# Mutating a nanobody against a TH1 domain-containing protein

The target is a eukaryotic TH1 domain-containing protein.

Target sequence: MSDELTEAFTNVTLNSEPAATEPPSAAGATDADKPSETTTMAFLGQKERRRSSAVKMFLGDYLSLASNANIIKVLARHRDQKITFSDIVVKINKRNKMQERILLLTEEAIYNIDPTNHKVKRRIALRELGGVRLSCLPDNFFCLHVPSEYDYLMVSNRKTEIVTKLMESYRELTGGDTLPVAFANTFDYRIDTDVYRDITFSEVEGGVSTQIFAKKKEPKNSRR

Starting nanobody, numbered sequentially rather than by an antibody scheme: QVQLQESGGGSVQAGGSLTLSCAASGYTSSFDAMGWFRQAPGKENEGVAAIILSSGSITYADSVKGRFTISRDNAKDTVYLRMNSLKPEDTAIYYCASVRGNGSPSAIIFYWGQGTQVTVSS

The predicted pose of the binder on its target:
Amino acid sequence: MSDELTEAFTNVTLNSEPAATEPPSAAGATDADKPSETTTMAFLGQKERRRSSAVKMFLGDYLSLASNANIIKVLARHRDQKITFSDIVVKINKRNKMQERILLLTEEAIYNIDPTNHKVKRRIALRELGGVRLSCLPDNFFCLHVPSEYDYLMVSNRKTEIVTKLMESYRELTGGDTLPVAFANTFDYRIDTDVYRDITFSEVEGGVSTQIFAKKKEPKNSRR
Amino acid sequence: QVQLQESGGGSVQAGGSLTLSCAASGYTSSFDAMGWFRQAPGKENEGVAAIILSSGSITYADSVKGRFTISRDNAKDTVYLRMNSLKPEDTAIYYCASVRGNGSPSAIIFYWGQGTQVTVSS
């Protein structure tokens, strides 16, 4: 019912231009390396090197979700204003499996969407975002710190654009606050109540080795 | 920049009538559509009525057809929602909304008002 009105409400603006479905995104991290002791998952990957002396405009909505009726209904349902970014990313879930997801950013939220049916799996309000953690190495991993629930480990060849858009939207939404962005070649992240993983990034021949370890449960809350 | 200002909310008894208005400012010729959404306590935001500004095409939610009428002032970016035969289930915060497309890259921008309360007592 309301979905039909939302669709009618927005369809006039999409015009007759055929969708240019040439997303420039296609790179991702690859699996590598056997895990060591306690390691639950390991990757070997290398950040794609781009020759961009001319600073390219961040395109934002790489999936053209602004023309997708189901996505527009989601925006209206949450009274979001506009899409600032969309692309396919890889999410590393709590069982260390790689899952493709649509990452959709608006000025107020981060959406994690199933790419096969466009069902929203998670909406994270930017006000709940505690920061972003990155390695110091040329890999494609980034971790969203979300104190109110759990952290999200993701892989994208567009992580620089993603982090930039998050920082910009967070600043606007909060009236000037700076989203914390931390760089470390080892950090932890939380996957459930009092359940943590350690992730370590190392330079090796062929790129960056990324290893995820199960973290022994602490008797106290000693998260740093 | 763009602002949507609602007015006309209030309390009425079941069977009564109200007219909401929404005046847009700061960008008068760029909207592609305007309309009304509502959010009742414990429910999701839902569309009520919309008008496509270029064609005059109008759409209503099934729950309000025959009772509500959307109209616009062609000289201004102002829309109205005349609500007749109001029912307790029409109780909600009513939001004015507008949308514009951004041709390059293709993008849609919603603009939302702050909302106006409509309360229908039985």

All structures and binding effects described here are computed, not measured.

## Step 1: G101I

The binder's G101, in CDR3, lightly touches target T13. G101I is expected to lower affinity for the target sharply, so the starting design remains the current lead. The variant has no reliable pose from which to read contacts. The loop may need glycine's flexibility, or lack room for a branched side chain.

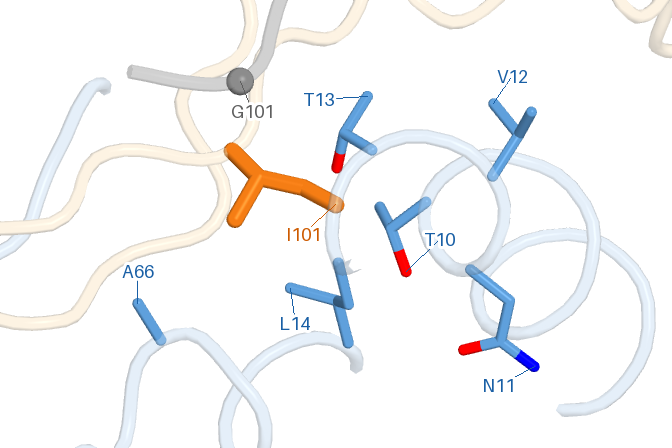
G101I is overlaid on the earlier pose, with the old residue gray, the new one orange and target residues, including T13, L14 and A66, blue. Dashes in these pictures mark polar contacts in a single prediction; only those that persist from model to model count as bonds in the text.

## Step 2: I108E

I108, in CDR3, rests against target L14, A66 and I72. The I108E change greatly decreases the binder's predicted affinity and is dropped. No dependable complex emerges, plausibly because glutamate must shed water among nonpolar neighbors that cannot balance its charge.

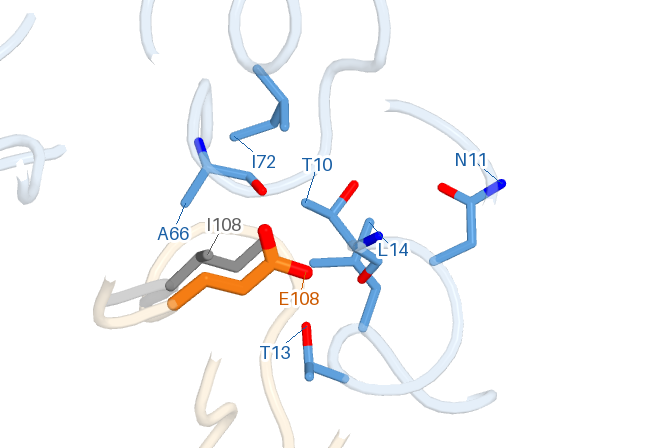
I108E is overlaid near target L14, A66 and I72.

## Step 3: A97K

A97, at the base of CDR3, grazes F9 on a target helix. With A97K, the modelled interface is likely far worse than that of the current lead, and alanine stays. The new contacts are uncertain, but a long, charged lysine probably fits poorly beside the aromatic ring.

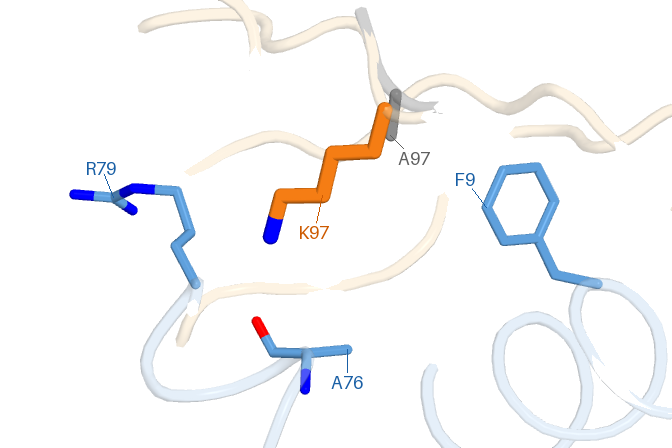
A97K is overlaid near target F9, A76 and R79.

## Step 4: G35L

G35, in CDR1, also makes only slight contact with target F9. For this binder, G35L is predicted to hinder binding severely and is discarded. The variant cannot be placed with confidence. Leucine often suits an aromatic neighbor, so the likelier problem is lack of space.

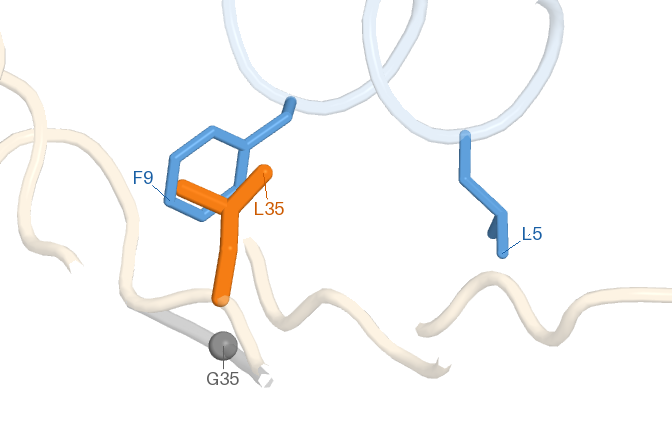
G35L is overlaid near target L5 and F9.

## Step 5: A33L, G35I and I52V

In CDR1, A33 lies against target F9 and G35 brushes it, while I52 in CDR2 meets target V12. Together, A33L, G35I and I52V are expected to lower affinity greatly, and none is kept. The pose is unresolved. Two enlarged side chains could crowd target F9, although no single mutation can be blamed.

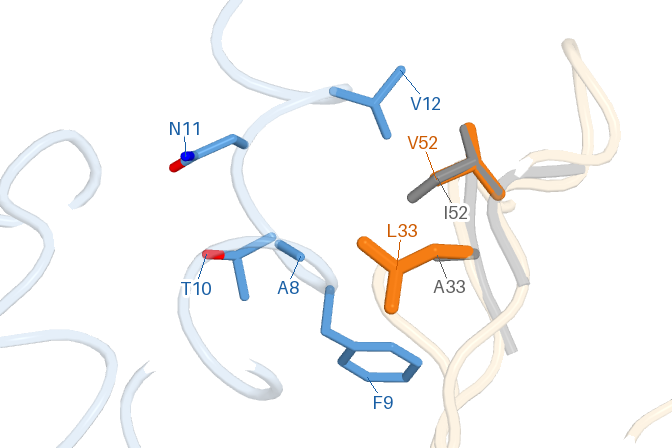
I52V and A33L are overlaid near target A8, F9 and V12.

## Step 6: G35W

G35W puts the largest side chain in place of the binder glycine bordering target F9. The change strongly decreases predicted affinity, and the lead stands. No trustworthy pose results; as with leucine, crowding is a reasonable explanation.

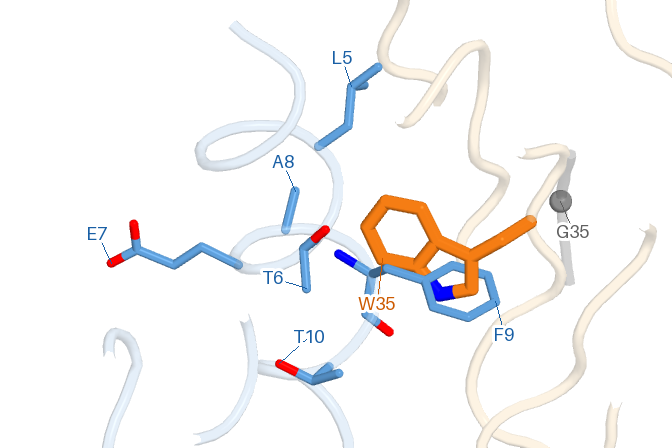
G35W is overlaid beside the target stretch from L5 to T10.

## Step 7: A107M

A107, in CDR3, just reaches target A66. The computed interface for A107M is likely much worse than the current lead's, so alanine is retained. The variant has no reliable placement, and the faint original contact does not explain so large a loss.

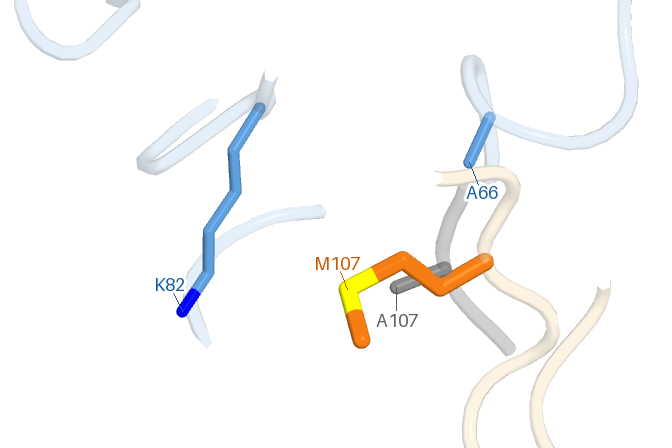
A107M is shown with target A66 and K82.

## Step 8: G35S, S98N and I108T

Binder G35 and S98, the latter in CDR3, both skim target F9, while binder I108 meets target L14, A66 and I72. Combining G35S, S98N and I108T is predicted to hinder binding, and the set is dropped. The new contacts are uncertain. All three add polar groups near nonpolar target residues, but this step cannot separate their effects.

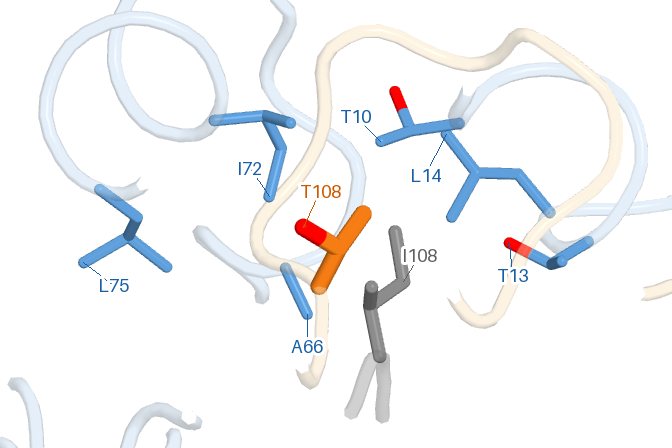
I108T is overlaid near target L14, A66 and I72.

## Step 9: P105E

P105, in CDR3, has no consistent contact with the target. P105E is expected to leave affinity about intact, and the lead keeps proline. The glutamate only grazes target S67, suggesting a peripheral position where a charge can stay in water.

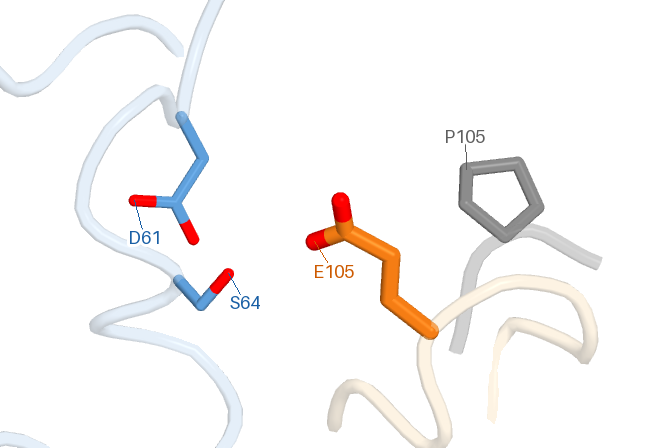
P105E is shown near target D61 and S64, with the earlier binder overlaid on the new pose.

## Step 10: F110H

F110, in CDR3, nestles among target F9, I72, L75 and Q81, and its backbone hydrogen-bonds to that glutamine. The F110H change sharply decreases predicted affinity and is rejected. No dependable pose remains. Histidine keeps a ring, but is probably too polar for this largely hydrophobic site.

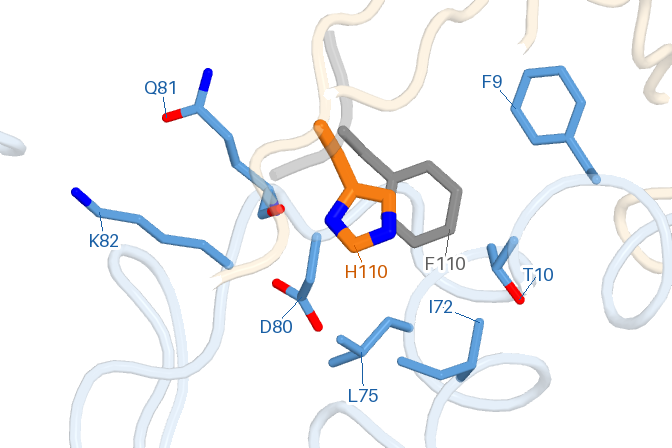
F110H is overlaid among target F9, I72, L75 and Q81.

## Step 11: G35D

G35D places an acid where the binder's glycine lightly touches target F9. The modelled interface is likely far worse than that of the current lead, and glycine stays. The pose is again uncertain. Burying a charge may add a cost, but the losses with leucine and tryptophan point to limited space as the shared cause.

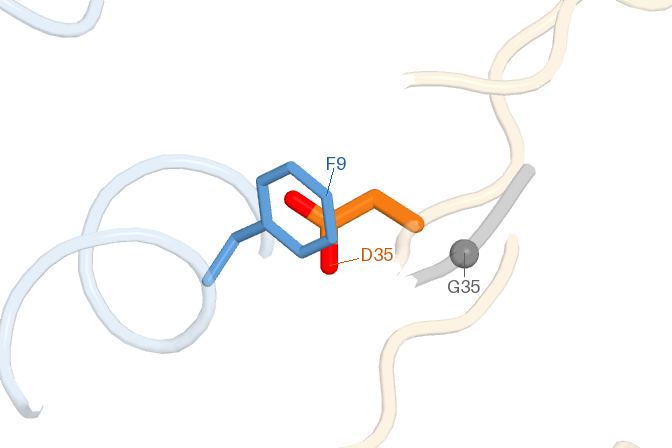
G35D is overlaid beside target F9.

## Step 12: R100W

R100, in CDR3, makes marginal contact with target T13. For this binder, R100W is predicted to hinder binding greatly and is not kept. The variant cannot be positioned reliably, and the arginine's slight contact leaves the loss unexplained.

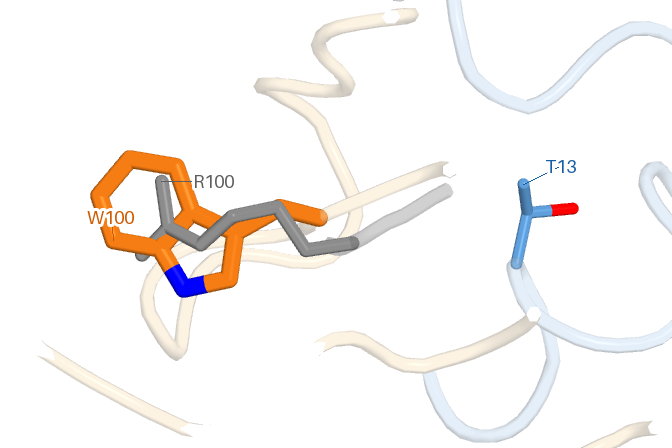
R100W is shown with target T13.

## Step 13: I108T

I108T, now alone, replaces the binder isoleucine that meets target L14, A66 and I72. It is expected to raise affinity, and this variant becomes the current lead. Threonine keeps only the packing against target I72, so the contacts do not explain the gain. Being uncharged, it may avoid the penalty glutamate seems to pay here. The loss in step 8 therefore probably involves G35S, S98N or both.

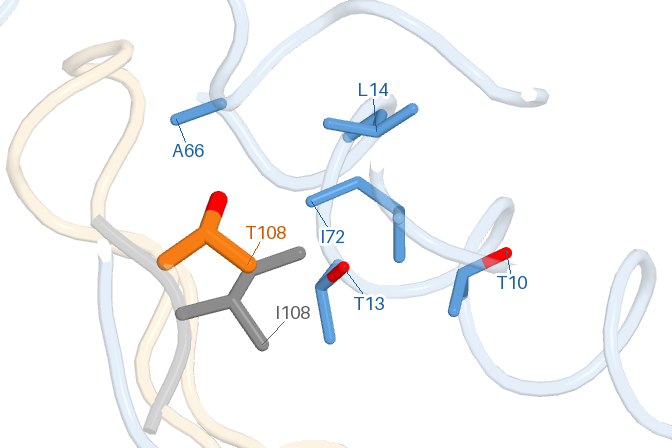
I108T is shown with target T13, L14, A66 and I72.

## Step 14: F110I

In the new lead, binder F110 contacts target I72 and Q81 and shares a backbone hydrogen bond with the latter. The F110I change does not appreciably alter predicted affinity, and phenylalanine stays. Isoleucine loses the packing but preserves the hydrogen bond. Compared with histidine, tried in the earlier lead, this suggests that nonpolar character and backbone pairing matter more than a ring.

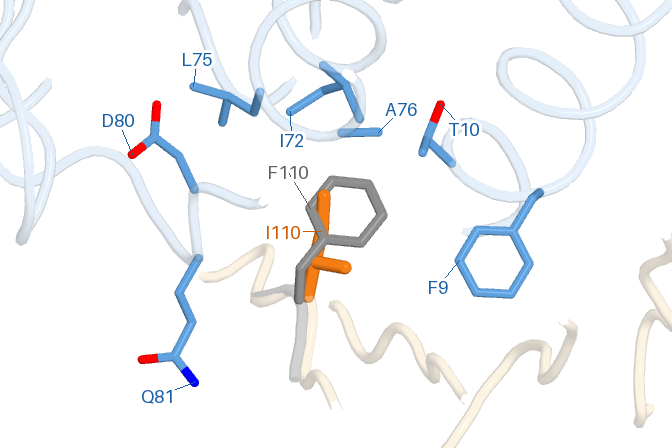
F110I is shown among target F9, I72, L75 and Q81.

## Step 15: A33S, S98L and F110D

Binder A33 rests on target F9, binder S98 brushes the same ring, and binder F110 engages target I72 and Q81. With A33S, S98L and F110D, the computed interface is likely far worse than the current lead's, and all three are discarded. No reliable pose is found. Aspartate in a hydrophobic site is a plausible cause, but either mutation near target F9 could contribute.

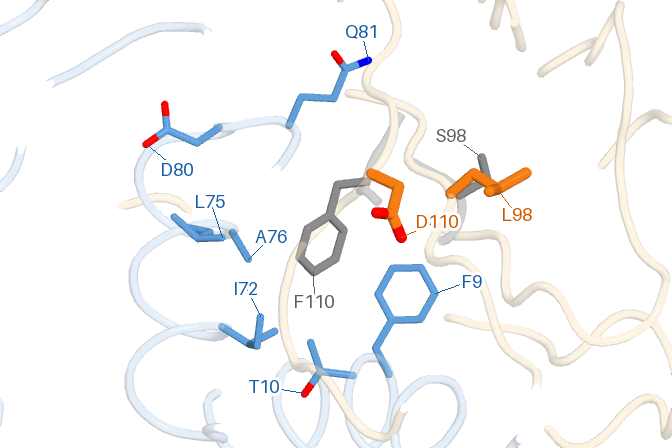
F110D and S98L are overlaid near target F9, I72, L75 and Q81.

## Step 16: V99L, G103R and T108L

In CDR3, V99 lies against target F9, G103 grazes target S16, and T108 meets target I72. Together, V99L, G103R and T108L are predicted to help binding, and all three enter the current lead.

The pose shifts. Binder L99 still contacts target F9, R103 skims the target loop at S16, E17 and P18, and binder L108 reaches target T13, A66 and I72. The leucines may fill the interface better, and arginine may suit the nearby acid, but none can be credited individually.

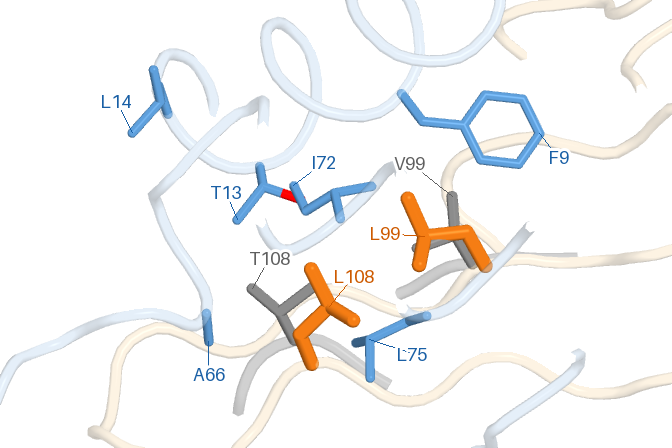
T108L and V99L are shown with target F9, T13, A66 and I72.

## Step 17: I109R

I109, in CDR3, lies against target K82. I109R is expected to raise affinity greatly and joins the current lead. The arginine packs along target Q81 and K82 and forms a salt bridge with target E107. Elsewhere, binder W112 gains a hydrogen bond to the backbone of target R79.

Arginine's long stem probably preserves the packing while its charged tip reaches a partner that isoleucine cannot use. The benefit apparently outweighs repulsion from the nearby positive charge of target K82.

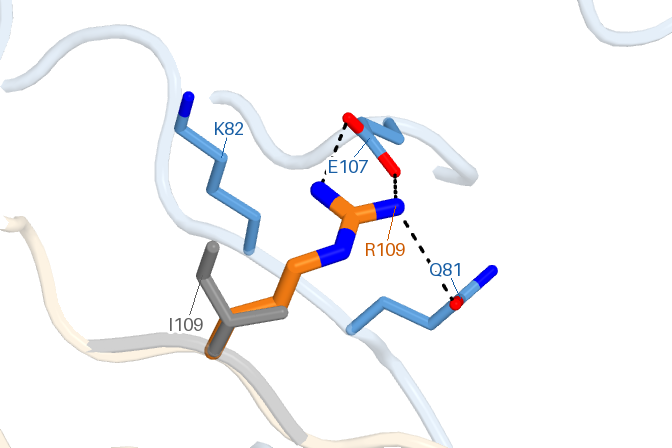
I109R is shown with target Q81, K82 and E107.

## The design with V99L, G103R, I108L and I109R

The best design overall carries these four CDR3 mutations and is predicted to bind far better than the starting nanobody, with a confidently modelled interface.

Final sequence: QVQLQESGGGSVQAGGSLTLSCAASGYTSSFDAMGWFRQAPGKENEGVAAIILSSGSITYADSVKGRFTISRDNAKDTVYLRMNSLKPEDTAIYYCASLRGNRSPSALRFYWGQGTQVTVSS

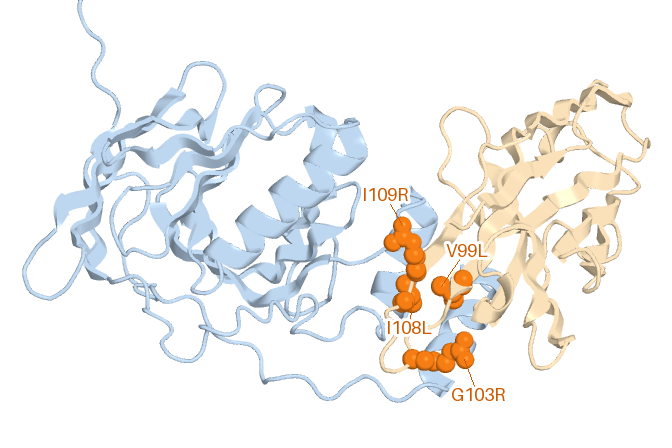
The final complex shows the target in pale blue and the binder in pale orange, with side chains that differ from the start as orange spheres.

## What this target wants from a binder

The predictions favor nonpolar cover for the target's helices. Binder A33, F37, A50, L99 and F110 surround target F9, while binder L108 and F110 meet target I72. Position 110 accepts phenylalanine or isoleucine, with its backbone bonded to target Q81. Position 108 suits uncharged residues: threonine improves on isoleucine, and leucine belongs to the best combination.

Around this core, the predictions favor matched polar partners, most clearly arginine at binder position 109 opposite target E107. The framework also takes part, although no mutation tests it. Its E44 and K65 form salt bridges with target R77 and E4, respectively, and its Q39, Y95 and W112 hydrogen-bond to target R79.

The predictions disfavor replacing binder G35, or introducing lysine at 97, glutamate at 108 or histidine at 110. They also argue against R100W, G101I and A107M: a residue that only grazes the target does not necessarily mark a space to fill.